# Sequence changes in a minibinder against a guanylate cyclase domain-containing protein

The starting design is an 89-residue minibinder that rests its first and fourth helices against a guanylate cyclase domain-containing protein from Betaproteobacteria. The structures and binding effects described here may be plausible, but all are computed and none is measured.

Target sequence, possibly a single domain of the protein: MTDADELAELLAQRRRAGTDRAATDAAIFARFGRTQAVMFTDLVGFSRLVEAFGILHFLQLIQESEALFLPLITAHHGLCLKREGDSLMAVFDQPRDALACAAAMVAATDAANPGRVPEERIAVCIGLGYGTVLRVGDHEVWGAEVNAASKLGEEMAHGGEILVTDLFHATMPDRTWAPHGTLFDTRPVYKLLNETASL

Starting binder sequence: LSEEMREAVAEILRIIMYHFRKLMRKNGFDADDPEVNADYRNFATRVIINETTEEDIEEFVEEKRRLFGEEVAKEVRKFLMILYRQFSQ

This is the structural model for those sequences.
Amino acid sequence: MTDADELAELLAQRRRAGTDRAATDAAIFARFGRTQAVMFTDLVGFSRLVEAFGILHFLQLIQESEALFLPLITAHHGLCLKREGDSLMAVFDQPRDALACAAAMVAATDAANPGRVPEERIAVCIGLGYGTVLRVGDHEVWGAEVNAASKLGEEMAHGGEILVTDLFHATMPDRTWAPHGTLFDTRPVYKLLNETASL
Amino acid sequence: LSEEMREAVAEILRIIMYHFRKLMRKNGFDADDPEVNADYRNFATRVIINETTEEDIEEFVEEKRRLFGEEVAKEVRKFLMILYRQFSQ
Repeated sequence: MTDADELAELLAQRRRAGTDRAATDAAIFARFGRTQAVMFTDLVGFSRLVEAFGILHFLQLIQESEALFLPLITAHHGLCLKREGDSLMAVFDQPRDALACAAAMVAATDAANPGRVPEERIAVCIGLGYGTVLRVGDHEVWGAEVNAASKLGEEMAHGGEILVTDLFHATMPDRTWAPHGTLFDTRPVYKLLNETASL
Repeated sequence: LSEEMREAVAEILRIIMYHFRKLMRKNGFDADDPEVNADYRNFATRVIINETTEEDIEEFVEEKRRLFGEEVAKEVRKFLMILYRQFSQ
């Protein structure tokens, strides 16, 4: 019986009238729940770069960015779960490792870009969340913080920005943050300011 | 198609579909509709392998305009025409 089969049976049980949904939810989270930081990255300039230089040029940039970023994820004790288009999704047990990895990714592009012609420069957008997620099998992660991190990294962040959810921010309030609007009209978003002196 | 060419087309399609789903979400549409996604993937594949004319692309775009509005149609047209120009010779 696979994890997916077991989850599907619990969800079917949850749907039945008269079921104790709270007890069923507790069983699901006991079986599949983990507290993790979730990272989403995205590259800047898909539309512009593809229009100016073609889809194969952008594919080259994706491959080059993965060569920079995947070793950093591993070095910071993360696990890359999905590579989708120009986006990476990774999880970390410790939010400090996720933030250090995000900062290292931005630093790696800052270091590499001056030696690149403008059309070959890599700019990354990063979103981070932290909380209980459902891990199902080797590659699936679901939850409110997964969706939030995705929106931050894939839709809200500009190049070089690291945006985090309020729940992620709460794990390290002593870092230097700027308020950066809201998510879903209710949740504060924070941007990491680039300071090396923050303890 | 050679195995190397098949893999390159698959990578290109993954990029295209990622950005199409993002475009759909941004415009308030269901990014996970399997029929919509398959339709776009199949048409983009035809463009990459040089099985469409520019008129075919304009017809496809007009259908997307009717279904999903001007913003989606504009971006779909932009990307399909880029593929067309890159792969049509």

On binder helix 1, Ile15 sits in a hydrophobic patch formed by target Phe46, Ile55, Phe58, Leu59 and Ile62. Further along, binder Tyr18, His19, Arg21, Lys22 and Arg25 meet an acidic region made of target Asp42, Glu84, Asp86, Glu154 and Glu155. Binder helix 4 lies along the target stretch from Phe46 to Ile55. This design is the running best at the outset, and each variant is built from the running best and compared with it.

## 1. Q86E

Binder Gln86, on helix 4, hydrogen-bonds to the backbone of target Ile55. What happens when its amide becomes a carboxylate?

Result: The mutation is expected to help, and it joins the running best. Glu86 hydrogen-bonds to the backbones of target Ile55 and Leu56 and rests against target Gly54, although binder Tyr18 loses contact with target Asp86. The target passes from loop into helix at Ile55, where exposed backbone NH groups probably suit a negatively charged acceptor.

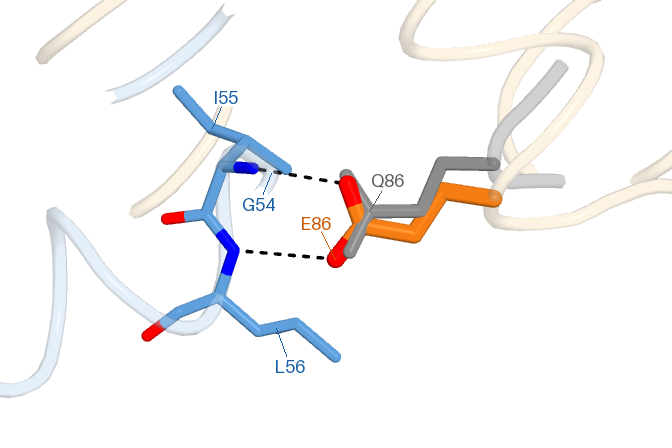
Q86E beside target Gly54, Ile55 and Leu56, with the old side chain gray, the new one orange and target residues blue. These views use one predicted model apiece and draw its polar contacts as dashes; the discussion ignores those that don't recur across predictions.

## 2. E11T

Binder Glu11, on helix 1, leans against target Leu59. How does a short, branched threonine fare there?

Result: This variant comes out behind in the prediction, so Glu11 stays. Thr11 still touches target Leu59, and the contacts alone do not explain the loss.

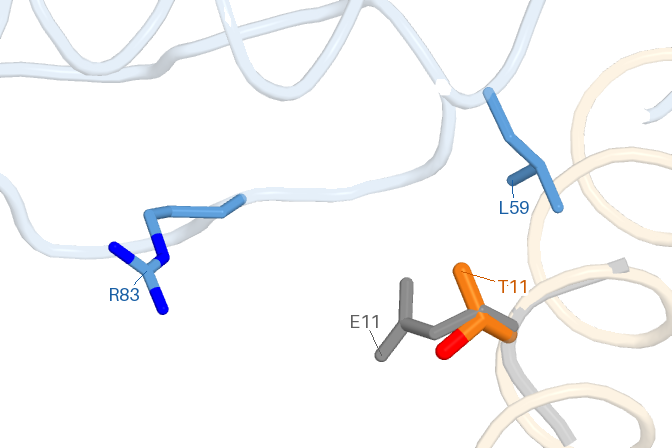
E11T with target Leu59 and Arg83.

## 3. E11N

What if the same binder glutamate, lying against target Leu59, becomes asparagine?

Result: Predicted binding is about the same, and the running best keeps Glu11. Asn11 also reaches target Leu59. Since asparagine is short and neutral too, lost length or charge alone is unlikely to account for the threonine result.

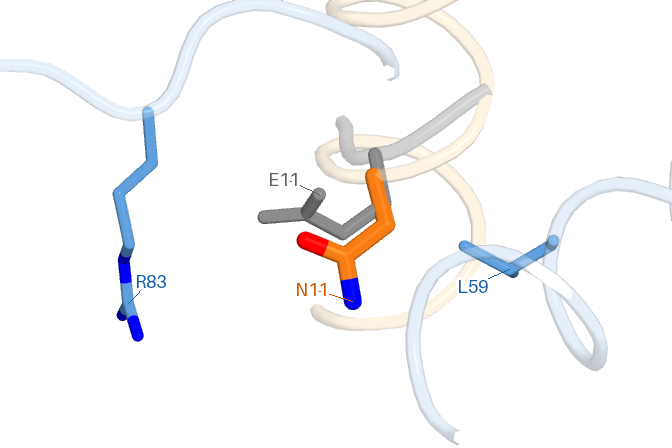
E11N with target Leu59 and Arg83.

## 4. K22L/L83A/E86R/F87N

Binder Lys22 forms a salt bridge with target Asp42 and a hydrogen bond to the backbone of target Glu154. Binder Leu83, Glu86 and Phe87 gather around target Ile55, the latter two also reaching target Leu56. What comes of replacing all four?

Result: The predicted loss is large, and the variant is set aside. The model cannot place it reliably on the target. Removing a salt bridge, trimming hydrophobic side chains and reversing the charge at binder position 86 could each contribute, but their effects cannot be separated here.

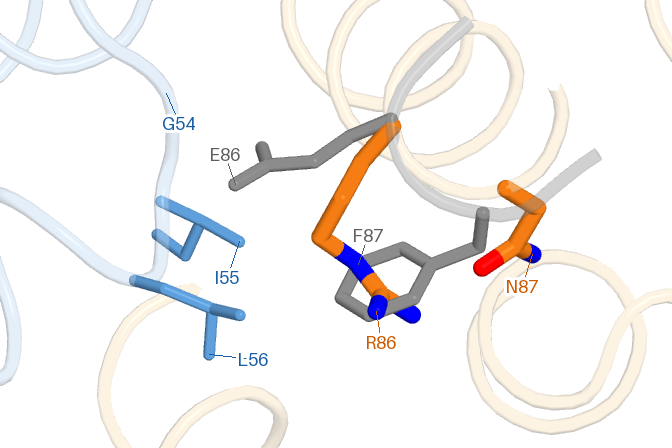
E86R and F87N near target Gly54, Ile55 and Leu56.

## 5. I82A

Binder Ile82, on helix 4, contacts target Val50 and Glu51. What does cutting it back to a methyl group do?

Result: The alanine variant is a better predicted binder and becomes the running best. Ala82 keeps only the contact with target Val50. Binder Ile16, Phe79 and Glu86 now pack against target Ile55, while binder Phe79 leaves target Ser47. A smaller residue may let the surrounding side chains settle more closely around the hydrophobic patch.

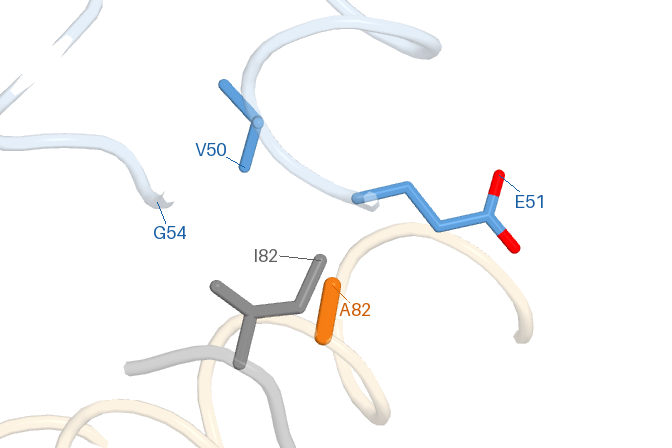
I82A with target Val50, Glu51 and Gly54.

## 6. E75L

Binder Glu75, on helix 4, only grazes target Ser47. Does it matter if this residue becomes leucine?

Result: By the model, the variant is far less likely to bind, and Glu75 is retained. Leu75 is just as marginal a partner for target Ser47. Binder Lys78 gains a salt bridge with target Glu51, but binder Ile12 loses target Leu56, and binder Ile16 and Phe79 lose target Ile55. The cost may therefore be indirect, through a shift in how the helices sit.

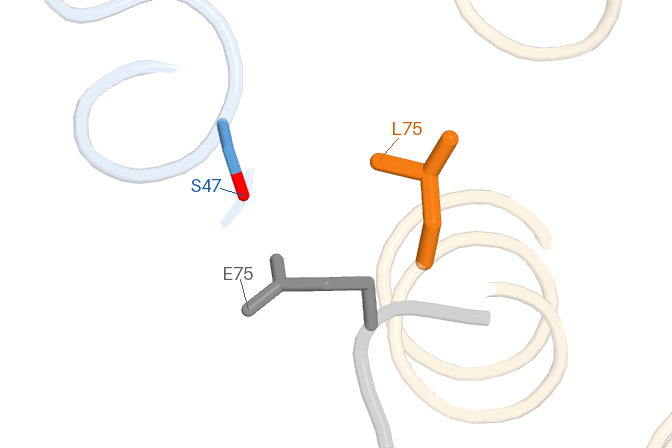
E75L next to target Ser47.

## 7. I15V/K22E/R85K/F87Y

Binder Ile15 nestles among target Phe46, Phe58, Leu59 and Ile62, and binder Lys22 pairs with target Asp42. On binder helix 4, Arg85 brushes target Glu51 and Phe87 touches target Ile55. How do three conservative swaps and a charge reversal add up?

Result: Together they are expected to hurt badly, and the set is dropped. No dependable bound arrangement emerges. Repulsion between binder Glu22 and the target's acidic region is a plausible cause, though this variant does not isolate it.

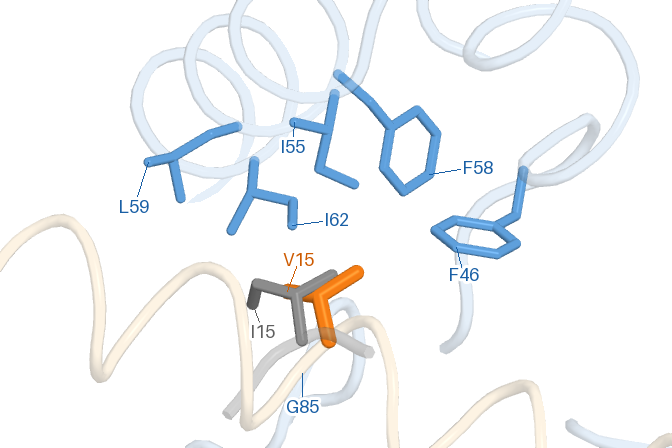
I15V among target Phe46, Ile55, Phe58, Leu59, Ile62 and Gly85.

## 8. H19D

Binder His19, on helix 1, lies against target Phe46 and hydrogen-bonds to target Asp86. What is the effect of aspartate here?

Result: A large predicted loss keeps His19 in the running best. Asp19 still touches target Phe46, but the hydrogen bond disappears and binder Ile15 loses target Phe58. Histidine can donate a hydrogen bond to a carboxylate, whereas aspartate probably repels one and makes a poor neighbor for an aromatic ring.

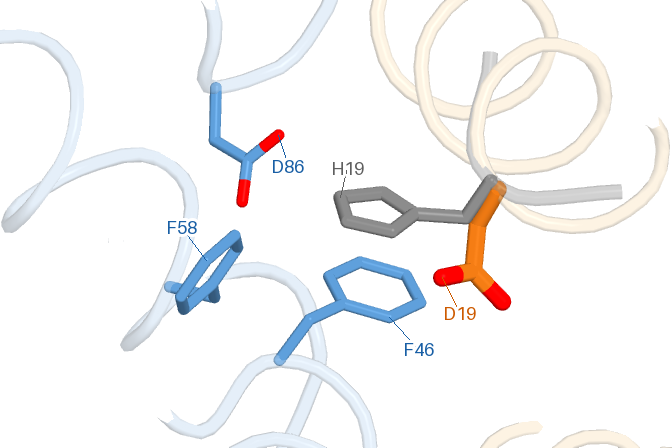
H19D with target Phe46, Phe58 and Asp86.

## 9. I12Y/I15L/R25Y/A82W

Binder Ile12 touches target Ile55 and Leu56, and binder Ile15 occupies the hydrophobic patch. Binder Arg25 just reaches target Glu155, while binder Ala82 meets target Val50. What follows from introducing three aromatic residues and a leucine?

Result: The variant falls far behind in the prediction and is not kept. Its position on the target is too uncertain to give contacts. Crowding by Trp82 would fit the earlier preference for alanine over isoleucine, but any of the four mutations could be involved.

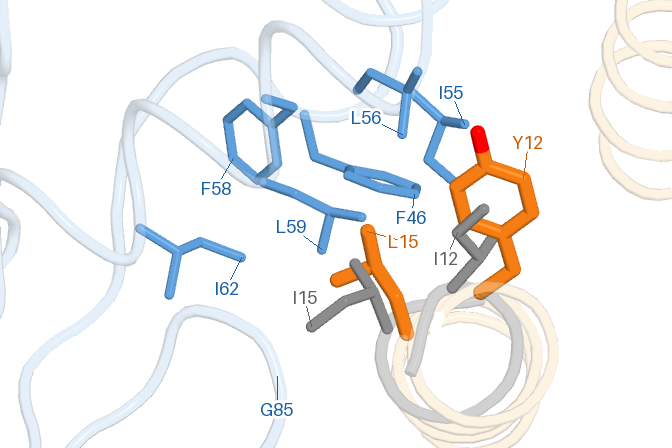
I15L and I12Y near target Phe46, Ile55, Leu56, Phe58, Leu59 and Ile62.

## 10. F87Y

Binder Phe87, near the end of helix 4, rests on target Ile55. What difference does an added hydroxyl make on its own?

Result: Tyrosine gives a much poorer predicted binder, so Phe87 remains. The ring still meets target Ile55, but binder Ile16 and Phe79 lose that residue, and binder Ile15 loses target Phe58. Accommodating the hydroxyl may disturb the hydrophobic packing. This mutation could also account for part of the loss in variant 7.

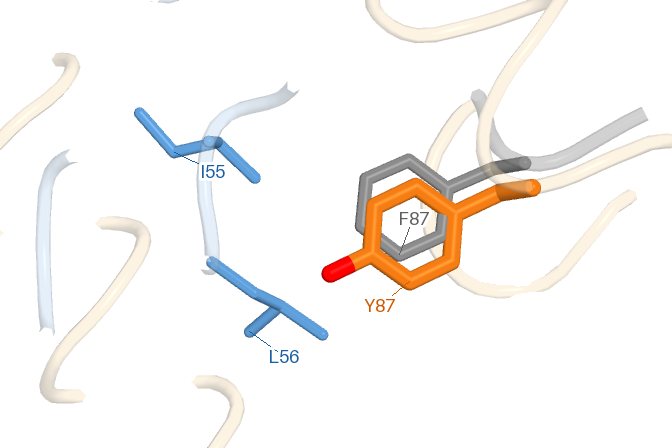
F87Y beside target Ile55 and Leu56.

## 11. I15Y/Y18V/K78N/E86W

Binder Ile15 sits in the hydrophobic patch, and binder Tyr18 spans target Glu84, Gly85, Ser87 and Glu154. Binder Lys78 skims target Glu51, while binder Glu86 bonds to the target backbone at Ile55 and Leu56. How does the design respond when bulk is redistributed among them?

Result: The model finds it much less likely to bind, and the running best is unchanged. There is no trustworthy complex to inspect. Tyr15 may overfill the patch, and Val18 and Trp86 lack the groups that made the earlier hydrogen bonds, but no single mutation can be blamed.

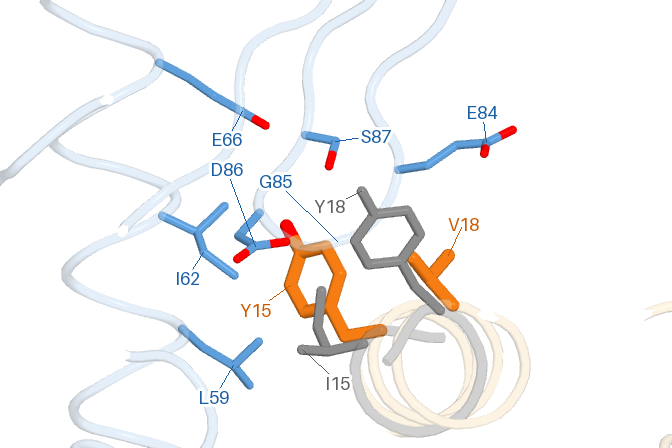
I15Y and Y18V with target Leu59, Ile62, Glu66 and Glu84 through Ser87.

## 12. E86I

Binder Glu86 touches target Gly54 and Ile55 and hydrogen-bonds to the backbones of target Ile55 and Leu56. How does isoleucine do beside these nonpolar residues?

Result: This mutation is expected to hurt greatly, and Glu86 stays. The single change leaves the model without a reliable placement for the binder. Isoleucine's side chain cannot accept hydrogen bonds as glutamine and glutamate can, which suggests that this position chiefly serves the target's backbone.

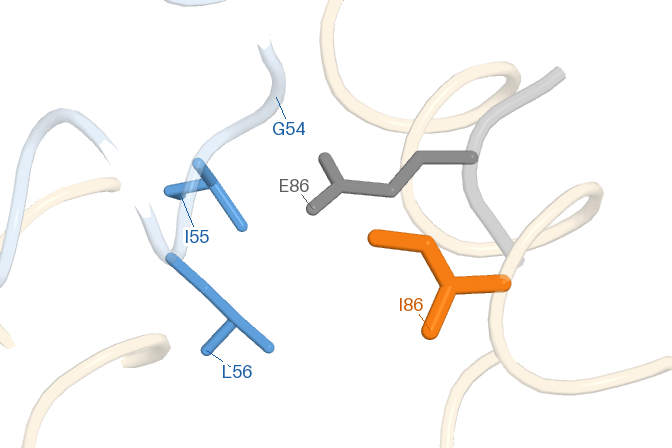
E86I with target Gly54, Ile55 and Leu56.

## 13. Y18L

Binder Tyr18 lies across target Glu84, Gly85, Ser87 and Glu154, hydrogen-bonding to the last of these. What happens with leucine in its place?

Result: The variant comes out far behind in the prediction, and Tyr18 is kept. Leu18 reaches only target Glu84. Binder Glu75 gains a hydrogen bond to target Ser47 and binder Glu86 packs against target Leu56, but binder Ile15 and Phe87 lose target Phe58 and Ile55, respectively. This polar surface seems to need tyrosine's reach, flat ring and hydroxyl.

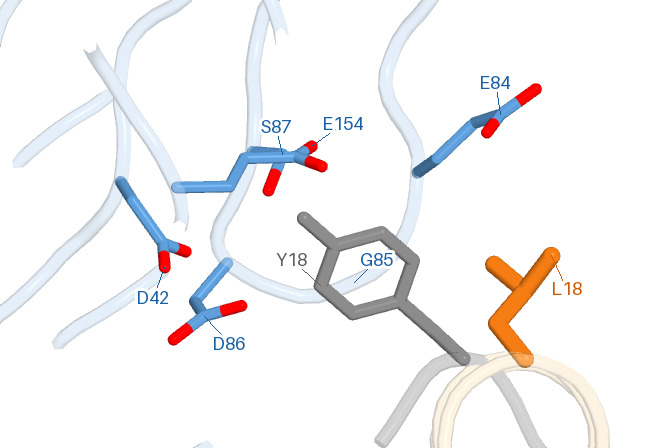
Y18L among target Asp42, Glu84, Gly85, Asp86, Ser87 and Glu154.

## 14. F79I

Binder Phe79, on helix 4, contacts target Phe46, Val50 and Ile55. What does exchanging its ring for isoleucine bring?

Result: It brings a predicted gain, and F79I is carried forward. Ile79 keeps target Phe46 and Val50, though it and binder Ile16 and Glu86 stop packing against target Ile55. Binder Tyr18 now touches and hydrogen-bonds to target Asp42, and binder Glu75 bonds to target Ser47. The smaller side chain may let these polar partners draw together.

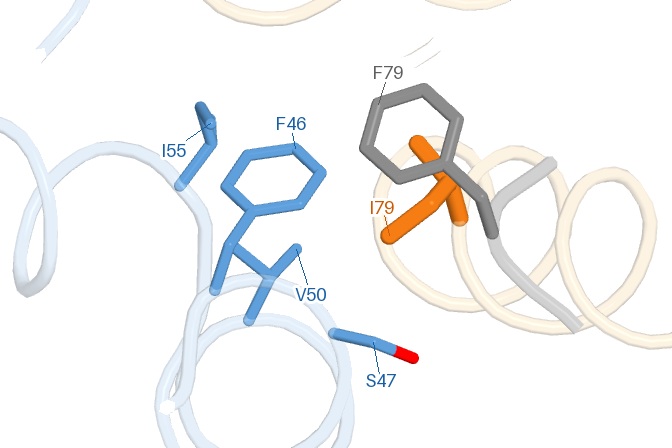
F79I with target Phe46, Ser47, Val50 and Ile55.

## 15. E11K/R14D/I15V/I16L

On binder helix 1, Glu11 touches target Leu59, Arg14 has no lasting target partner, Ile15 contacts the hydrophobic patch and target Gly85, and Ile16 grazes target Phe46 and Ile55. What happens when all four change?

Result: The combination comes out ahead in the prediction and becomes the running best. Asp14 hydrogen-bonds to the backbone of target Gly85, Leu16 settles against target Phe46, Val15 keeps isoleucine's partners, and Lys11 only brushes target Leu59. The added contacts may explain the gain, though no mutation is tested alone. Valine's presence here suggests that I15V is not the main problem in variant 7.

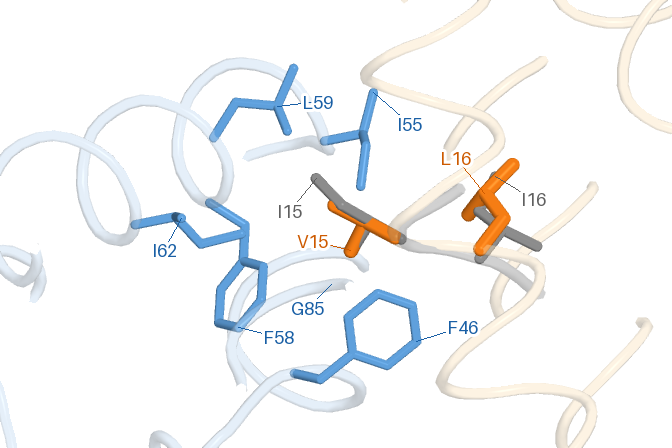
I15V and I16L among target Phe46, Ile55, Phe58, Leu59, Ile62 and Gly85.

## 16. F87V

Binder Phe87 now rests against target Ile55 and Leu56. How does the smaller valine compare?

Result: The prediction is essentially level, and the running best retains Phe87. Val87 makes no consistent target contact, and binder Arg85 loses a hydrogen bond to the backbone of target Glu51. The ring's contacts appear dispensable in this background, so tyrosine's earlier cost may come from its added polarity or length.

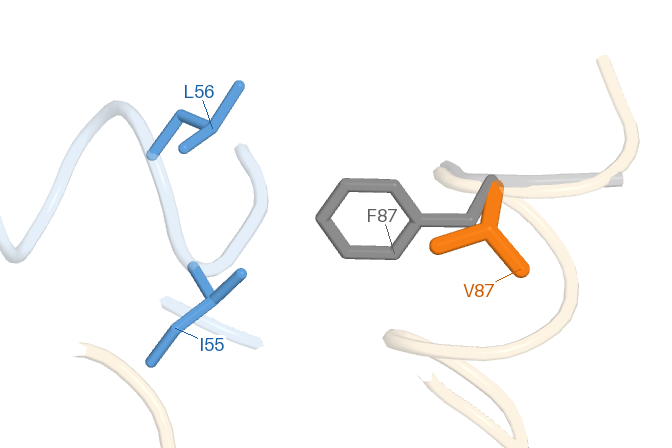
F87V beside target Ile55 and Leu56.

## What the predictions favor

The best design overall is variant 15, which carries E11K/R14D/I15V/I16L/F79I/I82A/Q86E. It is a far better predicted binder than the start, and its interface is modelled with confidence.

Final binder sequence: LSEEMREAVAKILDVLMYHFRKLMRKNGFDADDPEVNADYRNFATRVIINETTEEDIEEFVEEKRRLFGEEVAKEVRKILMALYREFSQ

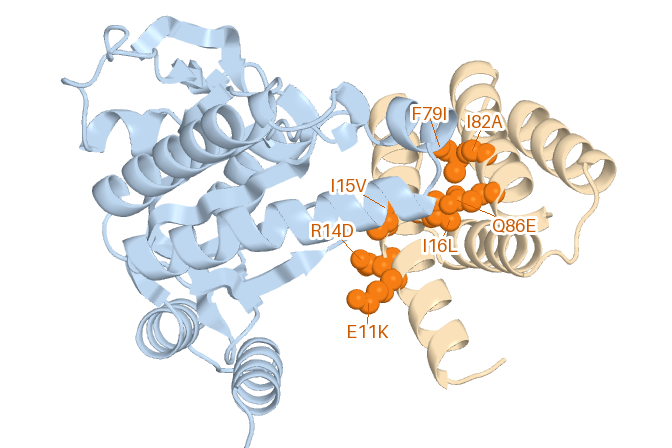
The final complex, with the target pale blue, the binder pale orange and side chains that differ from the start as orange spheres.

On binder helix 1, the predictions favor aliphatic residues at positions 12, 15 and 16, with valine or isoleucine at 15 facing the target's hydrophobic patch. Binder Tyr18 and His19 combine ring packing with hydrogen bonds to target carboxylates, and the single replacement tried at each is a large predicted loss. Binder Arg21, Lys22 and Arg25 complement the acidic region, while binder Asp14 reaches the target backbone, though none of these four is tested alone.

On binder helix 4, they favor compact hydrophobic side chains, Ile79 and Ala82, against target Val50, and a hydrogen-bond acceptor at position 86, preferably glutamate, for the backbone of target Ile55 and Leu56. The binder changes to avoid are an acid at 19 and probably at 22, leucine at 18 or 75, a nonpolar residue at 86, tyrosine at 87 and, less severely, threonine at 11. Added bulk at 79 or 82 also looks unpromising, since the smaller side chain is predicted to do better at both.